# Side-chain replacements in a nanobody designed against a Ligilactobacillus murinus transcriptional regulator

Target, a transcriptional regulator from Ligilactobacillus murinus: MSNERDPLFMICPFTTTSRVVSGKWAVLVLFFLKDGPKRFGQLKKLLPDIAETTLTKQLRQLEKDKLIKRQVYPEVPPRVEYYLSPQGEAFKKVLDSIEEWGTNYIKYLQQTDN

Starting nanobody (the binder), numbered sequentially along its chain: QVQLVESGGGSAQPGGSLRLSCAVSGSIFLINRMGWFRQAPGKQRELVARIGVFIEKINYADSVKGRFTISRDNGWNTVYLQSNSLKPEDSAVYYCNVAAVLLSRLENEDYWGQGTQVTVSS

Co-folded model of the target and the binder:
Amino acid sequence: MSNERDPLFMICPFTTTSRVVSGKWAVLVLFFLKDGPKRFGQLKKLLPDIAETTLTKQLRQLEKDKLIKRQVYPEVPPRVEYYLSPQGEAFKKVLDSIEEWGTNYIKYLQQTDN
Amino acid sequence: QVQLVESGGGSAQPGGSLRLSCAVSGSIFLINRMGWFRQAPGKQRELVARIGVFIEKINYADSVKGRFTISRDNGWNTVYLQSNSLKPEDSAVYYCNVAAVLLSRLENEDYWGQGTQVTVSS
């Protein structure tokens, strides 16, 4: 993935966006952070079948792509929360459009599969 | 909000078969798991079969393994339970269950159908 050469990455907005939010979990994690910070355990409860290592990797990749941030609060034990970065906040409009279009597309598919 | 509609229940003879269906509708963001539970008179509700949606993992109660098959429509919100080699002990109200996150509420919760009666004559 990180070694794959794509001549349109960082040039074409569609290819760049696709690479950043690729995979089964990226868009879902971003969606769940729309309403505020969440701890790892809260995200795991929303997606109970995701492996912990998979969720960890997904969170690290989103942080590396600067779409989310990680905050450590100096409690005992420490509390760690994930939240949308300014770029992640700006992505909310994209998430809203995906949800709207996807909802209508699902209705269409259900009607055509009589 | 969320509506689960079971169908396909009824009466069967021992050794017979029934196919239960559950149609799920409503303002659902995602479904994590779908399944069937049952409750016989005087007994607690028990898991019969469950299938994960994102990670397709199937679990069966020991009492139904090899006889019941859970499945779902790809891309559609319907889950099925093919119940073969029915026994009188399988008589119960069967409930459809989904663990889901709604568009209006970002929490993973269990939702239940009203139930469908399965009666296997002795």

All structures and outcomes here reflect how a computational model saw the interface, and none was measured in a laboratory.

## R33->S

The CDR1 replacement R33->S came out behind the starting design in the prediction and was dropped. It exchanged a long, positively charged side chain for a short, neutral one. Neither design could be placed reliably on the target, so contacts did not explain the difference.

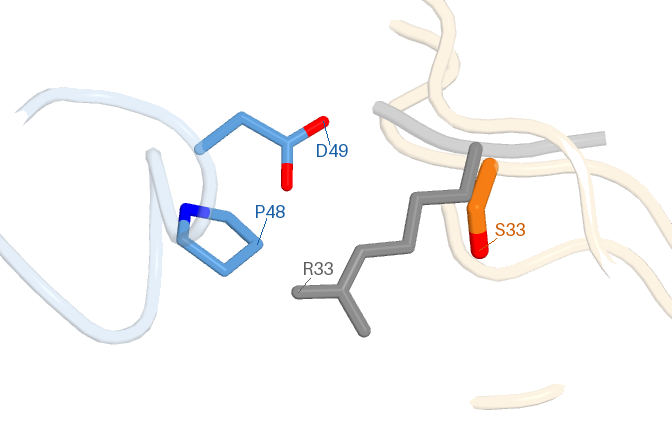
R33->S with target P48 and D49, showing the old side chain in gray, the new one in orange and the target's residues in blue. Each close-up shows one of several predicted models, with close polar atoms joined by dashes; a bond that most other predictions lack is treated as absent in the text.

## G52->R

G52->R, in CDR2, was predicted to stabilize the complex, and this mutant became the parent. The glycine design had no dependable binding geometry, whereas R52 lay against D49, in a target loop, and formed a salt bridge with it. Pairing with this acidic side chain probably helped to fix the nanobody in place.

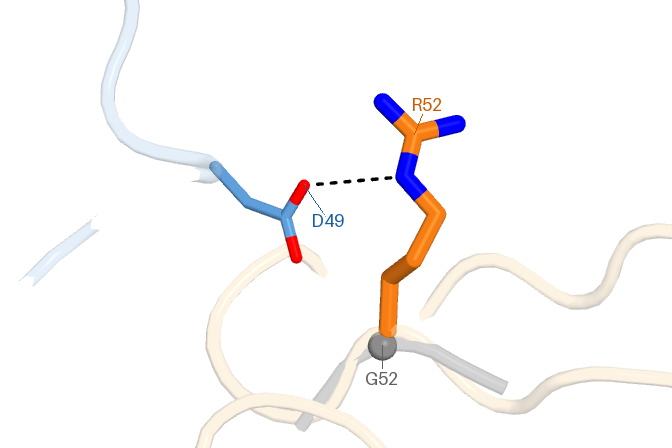
G52->R with target D49.

## L106->A

Replacing CDR3 L106 with alanine (L106->A) left the prediction essentially unchanged, and the parent was kept. The leucine had rested on the target's helical residues F31 and F32, while alanine only grazed target F32 and L46. The larger side chain apparently contributed little, despite its aromatic neighbors.

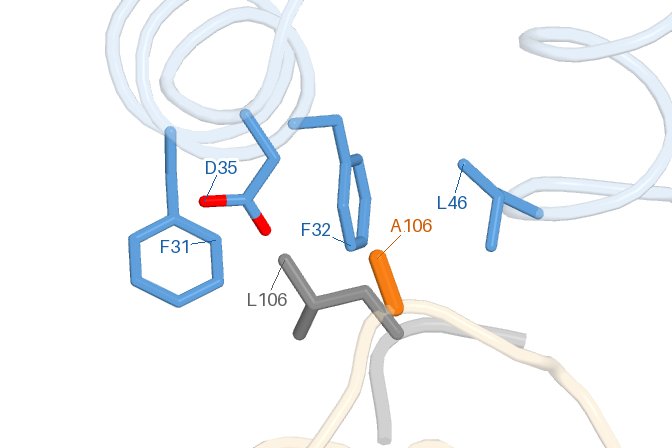
L106->A with target F31, F32, D35 and L46.

## N108->L

The CDR3 mutant N108->L fell far behind the parent in the prediction and was discarded. N108 had hydrogen-bonded to the backbone of target K45 and lain against target L46. With leucine, the complex no longer had a reliable arrangement. Leucine is similar in size but cannot make that side-chain hydrogen bond, which suggested that the polar contact mattered.

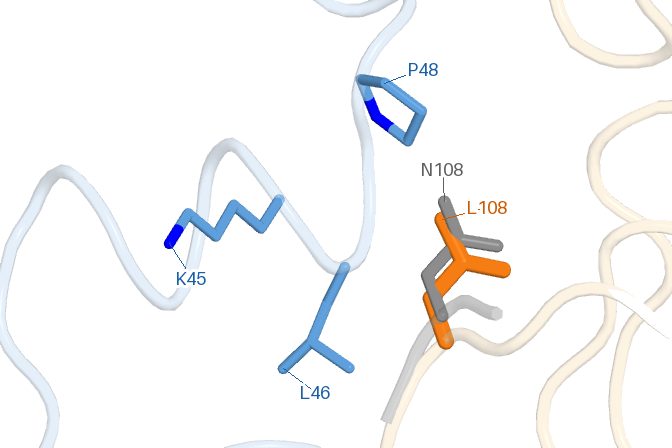
N108->L with target K45, L46 and P48.

## V53->P and L103->R

Together, V53->P in CDR2 and L103->R in CDR3 came out ahead in the prediction, and both were carried forward. Position 53 made no consistent target contact with either residue. L103 had only brushed target E99, but R103 formed a salt bridge with it and lay against target F31, although it also approached the like charge of target K34.

Binder F29 lost contact with target L28 and F32, and binder L106 with target F32. The new salt bridge was a plausible source of the gain, but proline may also have stiffened CDR2, and neither replacement was tested alone.

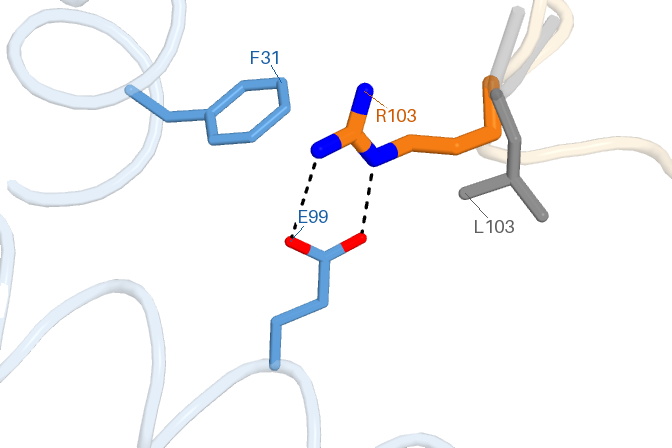
L103->R with target F31 and E99.

## V101->A and R103->I

Combining V101->A and R103->I in CDR3 was predicted to destabilize the complex severely, so the parent stayed. V101 had made only glancing contact with target F32 and L46, while R103 had supplied the salt bridge to target E99. The mutant could not be positioned with confidence. Loss of the charge pair was a likely factor, though the smaller residue at 101 may have contributed.

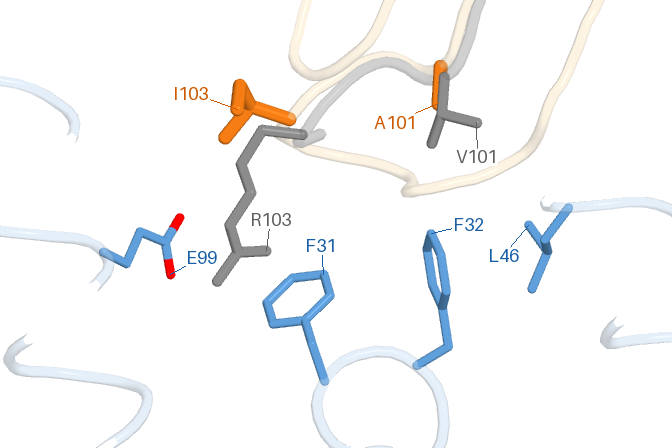
V101->A and R103->I laid onto the parent's pose, with target F31, F32, L46 and E99.

## I55->N

With I55->N in CDR2, the design came out behind in the prediction and was not retained. I55 had leaned on target D49, whereas asparagine found no lasting partner. Binder R33 also lost its packing against D49, and binder F54 its backbone hydrogen bond to target K24. New contacts, from binder F29 to target F32 and a hydrogen bond from framework N74 to target D113, evidently did not compensate.

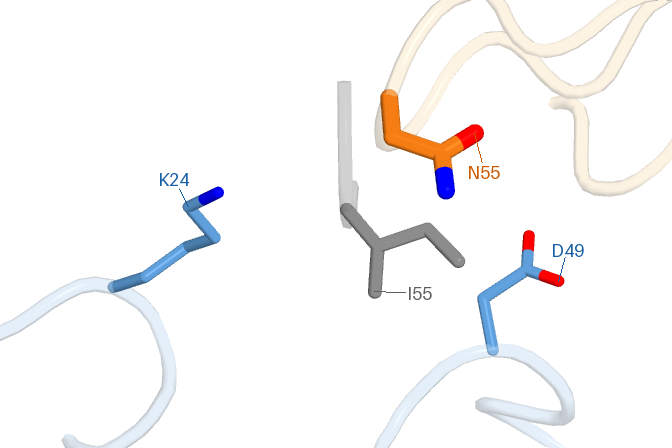
I55->N with target K24 and D49.

## F54->Y and N108->D

A large predicted destabilization followed F54->Y in CDR2 together with N108->D in CDR3, and both were dropped. Y54 kept the backbone hydrogen bond to target K24 and the contacts with target W25 and L28, but not that with L47. D108 lost the hydrogen bond to the target K45 backbone and merely skimmed K45, L46 and P48. Binder R33 lost its salt bridge and packing with target D49.

Unlike asparagine, aspartate cannot normally donate a side-chain hydrogen bond, which may explain the change at K45. Its effect could not be separated from that of the added tyrosine hydroxyl.

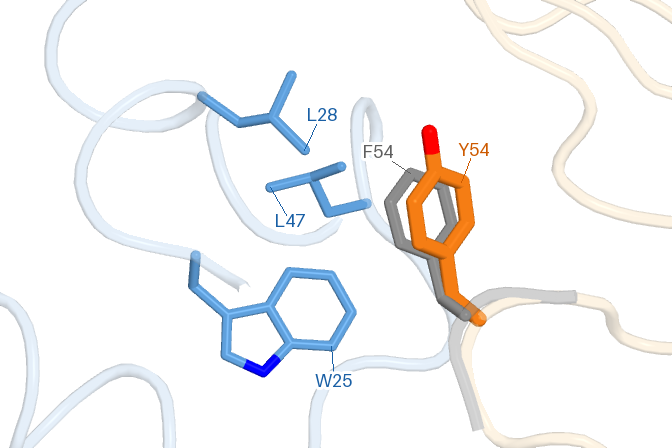
F54->Y with target W25, L28 and L47.

## R52->Y and R103->S

The mutant carrying R52->Y and R103->S trailed the parent in the prediction and was set aside. Y52 still lay against target D49 but could not form a salt bridge, and S103 no longer reached target F31 or E99. Binder R33 also lost its packing against D49. Binder F29 regained target L28 and F32, and binder L106 regained F32. These hydrophobic contacts seemingly did not make up for the missing charge pairs, whose separate contributions remained unresolved.

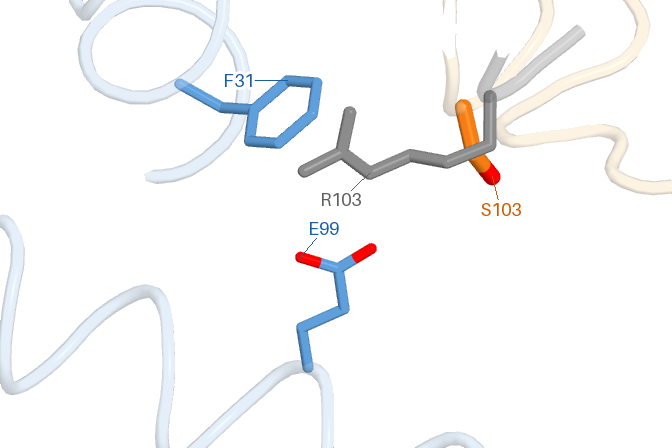
R103->S with target F31 and E99.

## R33->T and R52->G

R33->T with R52->G came out far behind in the prediction, and the parent was retained. Both arginines had formed salt bridges with target D49. T33 kept contact through a hydrogen bond, but G52 scarcely reached it.

The nanobody shifted, bringing binder I28 onto target I106 and K107, and binder L30 onto target F31. Binder F29 left F31, and binder N32 lost its hydrogen bond to the target L46 backbone and its contact with P48. The arginines around D49 thus appeared to help hold the overall orientation.

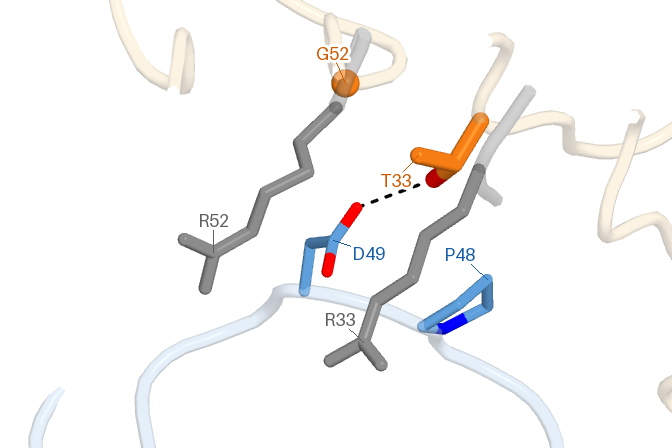
R33->T and R52->G with target P48 and D49.

## I55->Y

I55->Y was predicted to destabilize the complex and was not carried forward. Tyrosine preserved the contact with target D49, but binder R33 lost its packing there, and binder F54 lost its backbone hydrogen bond to target K24 and its contact with L47. Since the smaller asparagine had caused similar losses, isoleucine's branched, nonpolar shape may have supported its neighbors better than either substitute.

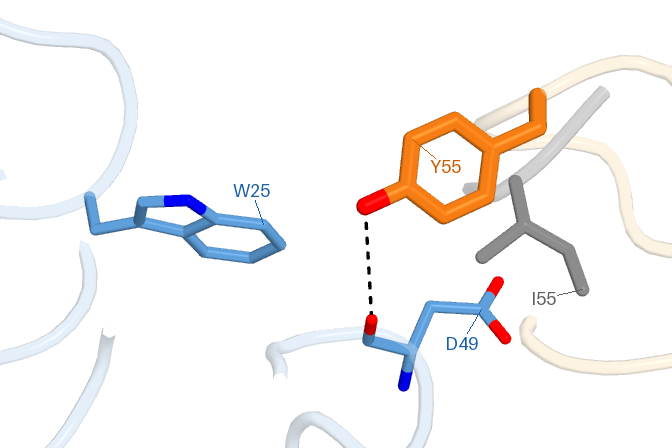
I55->Y with target W25 and D49, the parent binder laid onto the mutant's pose.

## N32->Q

In CDR1, N32->Q put the design far behind in the prediction, leaving the parent in place. Glutamine retained both the hydrogen bond to the target L46 backbone and the contact with P48. Elsewhere, binder R33 lost packing against target D49, and binder F54 against target L47. The extra methylene may have displaced the neighboring loops, but the contacts did not fully explain so large an effect.

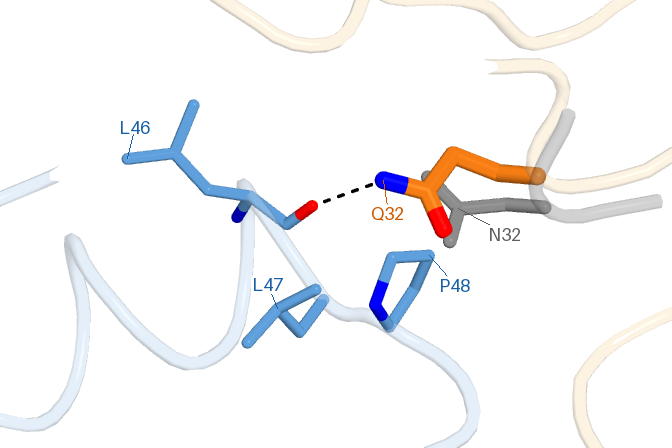
N32->Q with target L46, L47 and P48.

## L106->M

L106->M had no clear effect on the predicted stability, so leucine was kept. Methionine reached target F32 as well as F31, which the leucine already touched, while binder R33 lost its packing against target D49. Together with the earlier alanine mutant, this suggested that position 106 tolerated nonpolar side chains of quite different sizes.

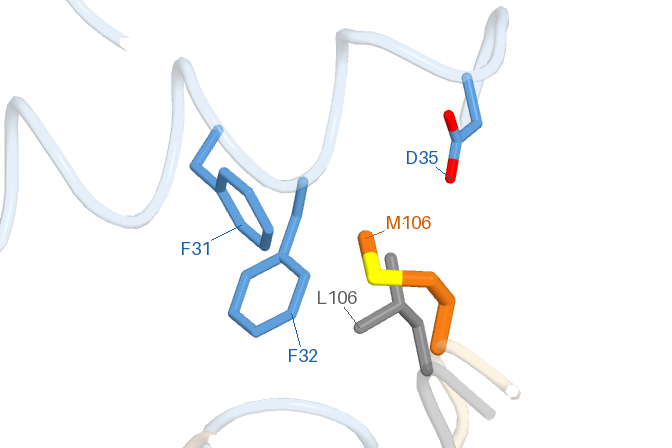
L106->M with target F31, F32 and D35.

## N32->I and R103->I

Introducing N32->I and R103->I together was predicted to destabilize the complex greatly, and neither was adopted. No trustworthy binding geometry remained. Isoleucine could supply neither the hydrogen bond from position 32 to the target L46 backbone nor the salt bridge from position 103 to target E99. Both mutants containing R103->I had lost a defined pose, but each carried another replacement that could share the responsibility.

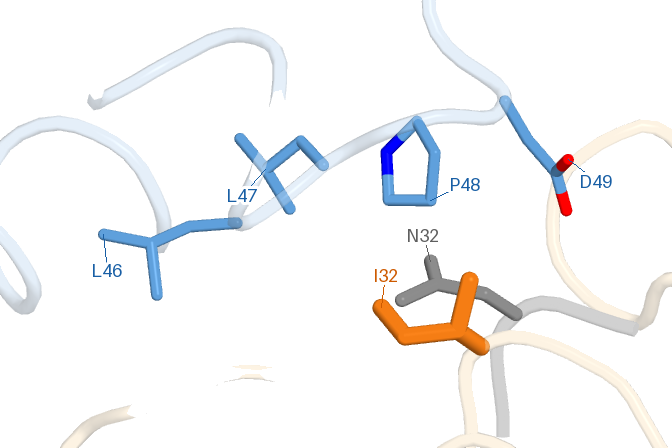
N32->I with target L46, L47, P48 and D49.

## F54->L

The CDR2 replacement F54->L came out ahead in the prediction, giving a new parent. Leucine kept the backbone hydrogen bond to target K24 and the contact with W25, while giving up L28 and L47. Binder I55 now also met target W25, binder V101 settled against target F32, and framework N74 hydrogen-bonded to target D113. The smaller hydrophobic side chain may have let the rest of the nanobody seat more closely.

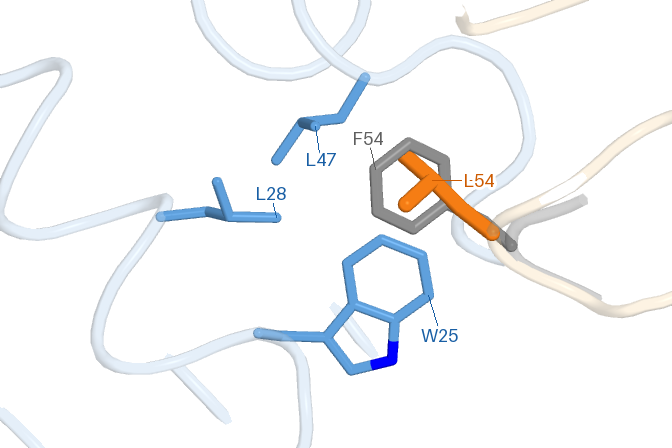
F54->L with target W25, L28 and L47.

## N32->H and S104->P

N32->H paired with S104->P in CDR3 lagged far behind the new parent in the prediction and was discarded. H32 still touched target P48 but lacked the hydrogen bond to the L46 backbone. Neither residue at 104 engaged the target consistently. Binder V101 left target F32, which binder F29 now contacted, and binder R103 moved away from target F31 and K34. The missing hydrogen bond, a CDR3 reshaped by proline, or both could have been responsible.

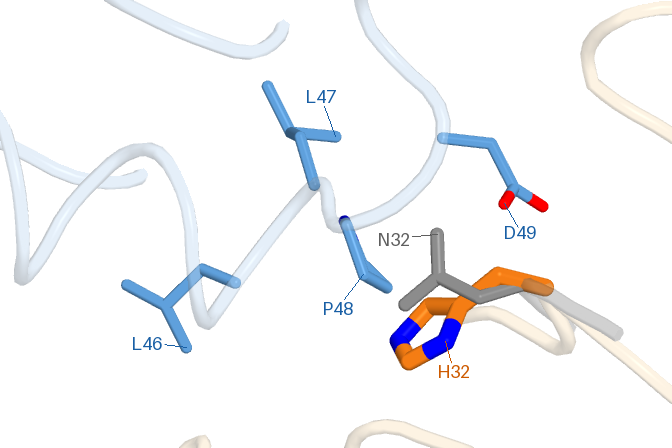
N32->H with target L46, L47, P48 and D49.

## R52->N

R52->N was predicted to destabilize the complex, and arginine was retained. Asparagine still lay against target D49 but offered a neutral hydrogen bond in place of the salt bridge. With no other contact changing, the result pointed to the value of a positive charge at this position.

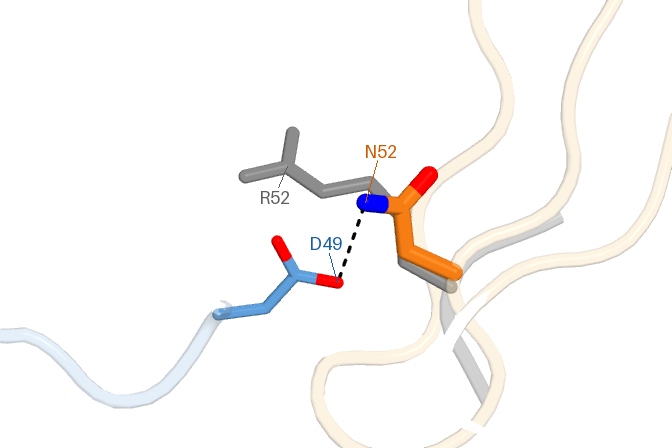
R52->N with target D49.

## The resulting design and the target's preferences

The best design carried G52->R, V53->P, F54->L and L103->R. It came out far ahead of the starting nanobody in the prediction and had a confidently modelled interface.

Final nanobody: QVQLVESGGGSAQPGGSLRLSCAVSGSIFLINRMGWFRQAPGKQRELVARIRPLIEKINYADSVKGRFTISRDNGWNTVYLQSNSLKPEDSAVYYCNVAAVLRSRLENEDYWGQGTQVTVSS

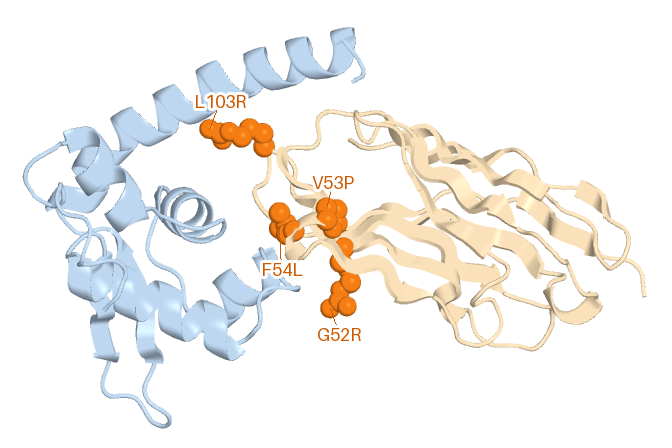
The whole final complex, with the target in pale blue, the binder in pale orange and the side chains that differ from the start as orange spheres.

The predictions favored positive charge opposite the target's acidic residues, with binder R33 and R52 at D49 and binder R103 at E99. The evidence was clearest at position 52, whereas R103 was only ever changed alongside another residue. They also favored short amides facing the target backbone, with binder N32 bonded to L46 and binder N108 to K45. Even glutamine was a poor substitute at 32.

Beside target W25, medium-sized aliphatic residues were preferred: leucine at binder position 54, whose backbone bonded to target K24, and isoleucine at 55. Binder F29, L30, V101 and L106 covered target F31 and F32, although neither shrinking 106 nor extending its reach changed the outcome. Framework N74 and G75 added hydrogen bonds to target D113 and Q110, but were never varied.

The changes that the predictions disfavored were removing the arginines, altering the asparagines at 32 and 108, and placing tyrosine or asparagine at 55. Keeping the salt bridges and the hydrogen bonds to the target backbone in position appeared to matter more than adding hydrophobic contact.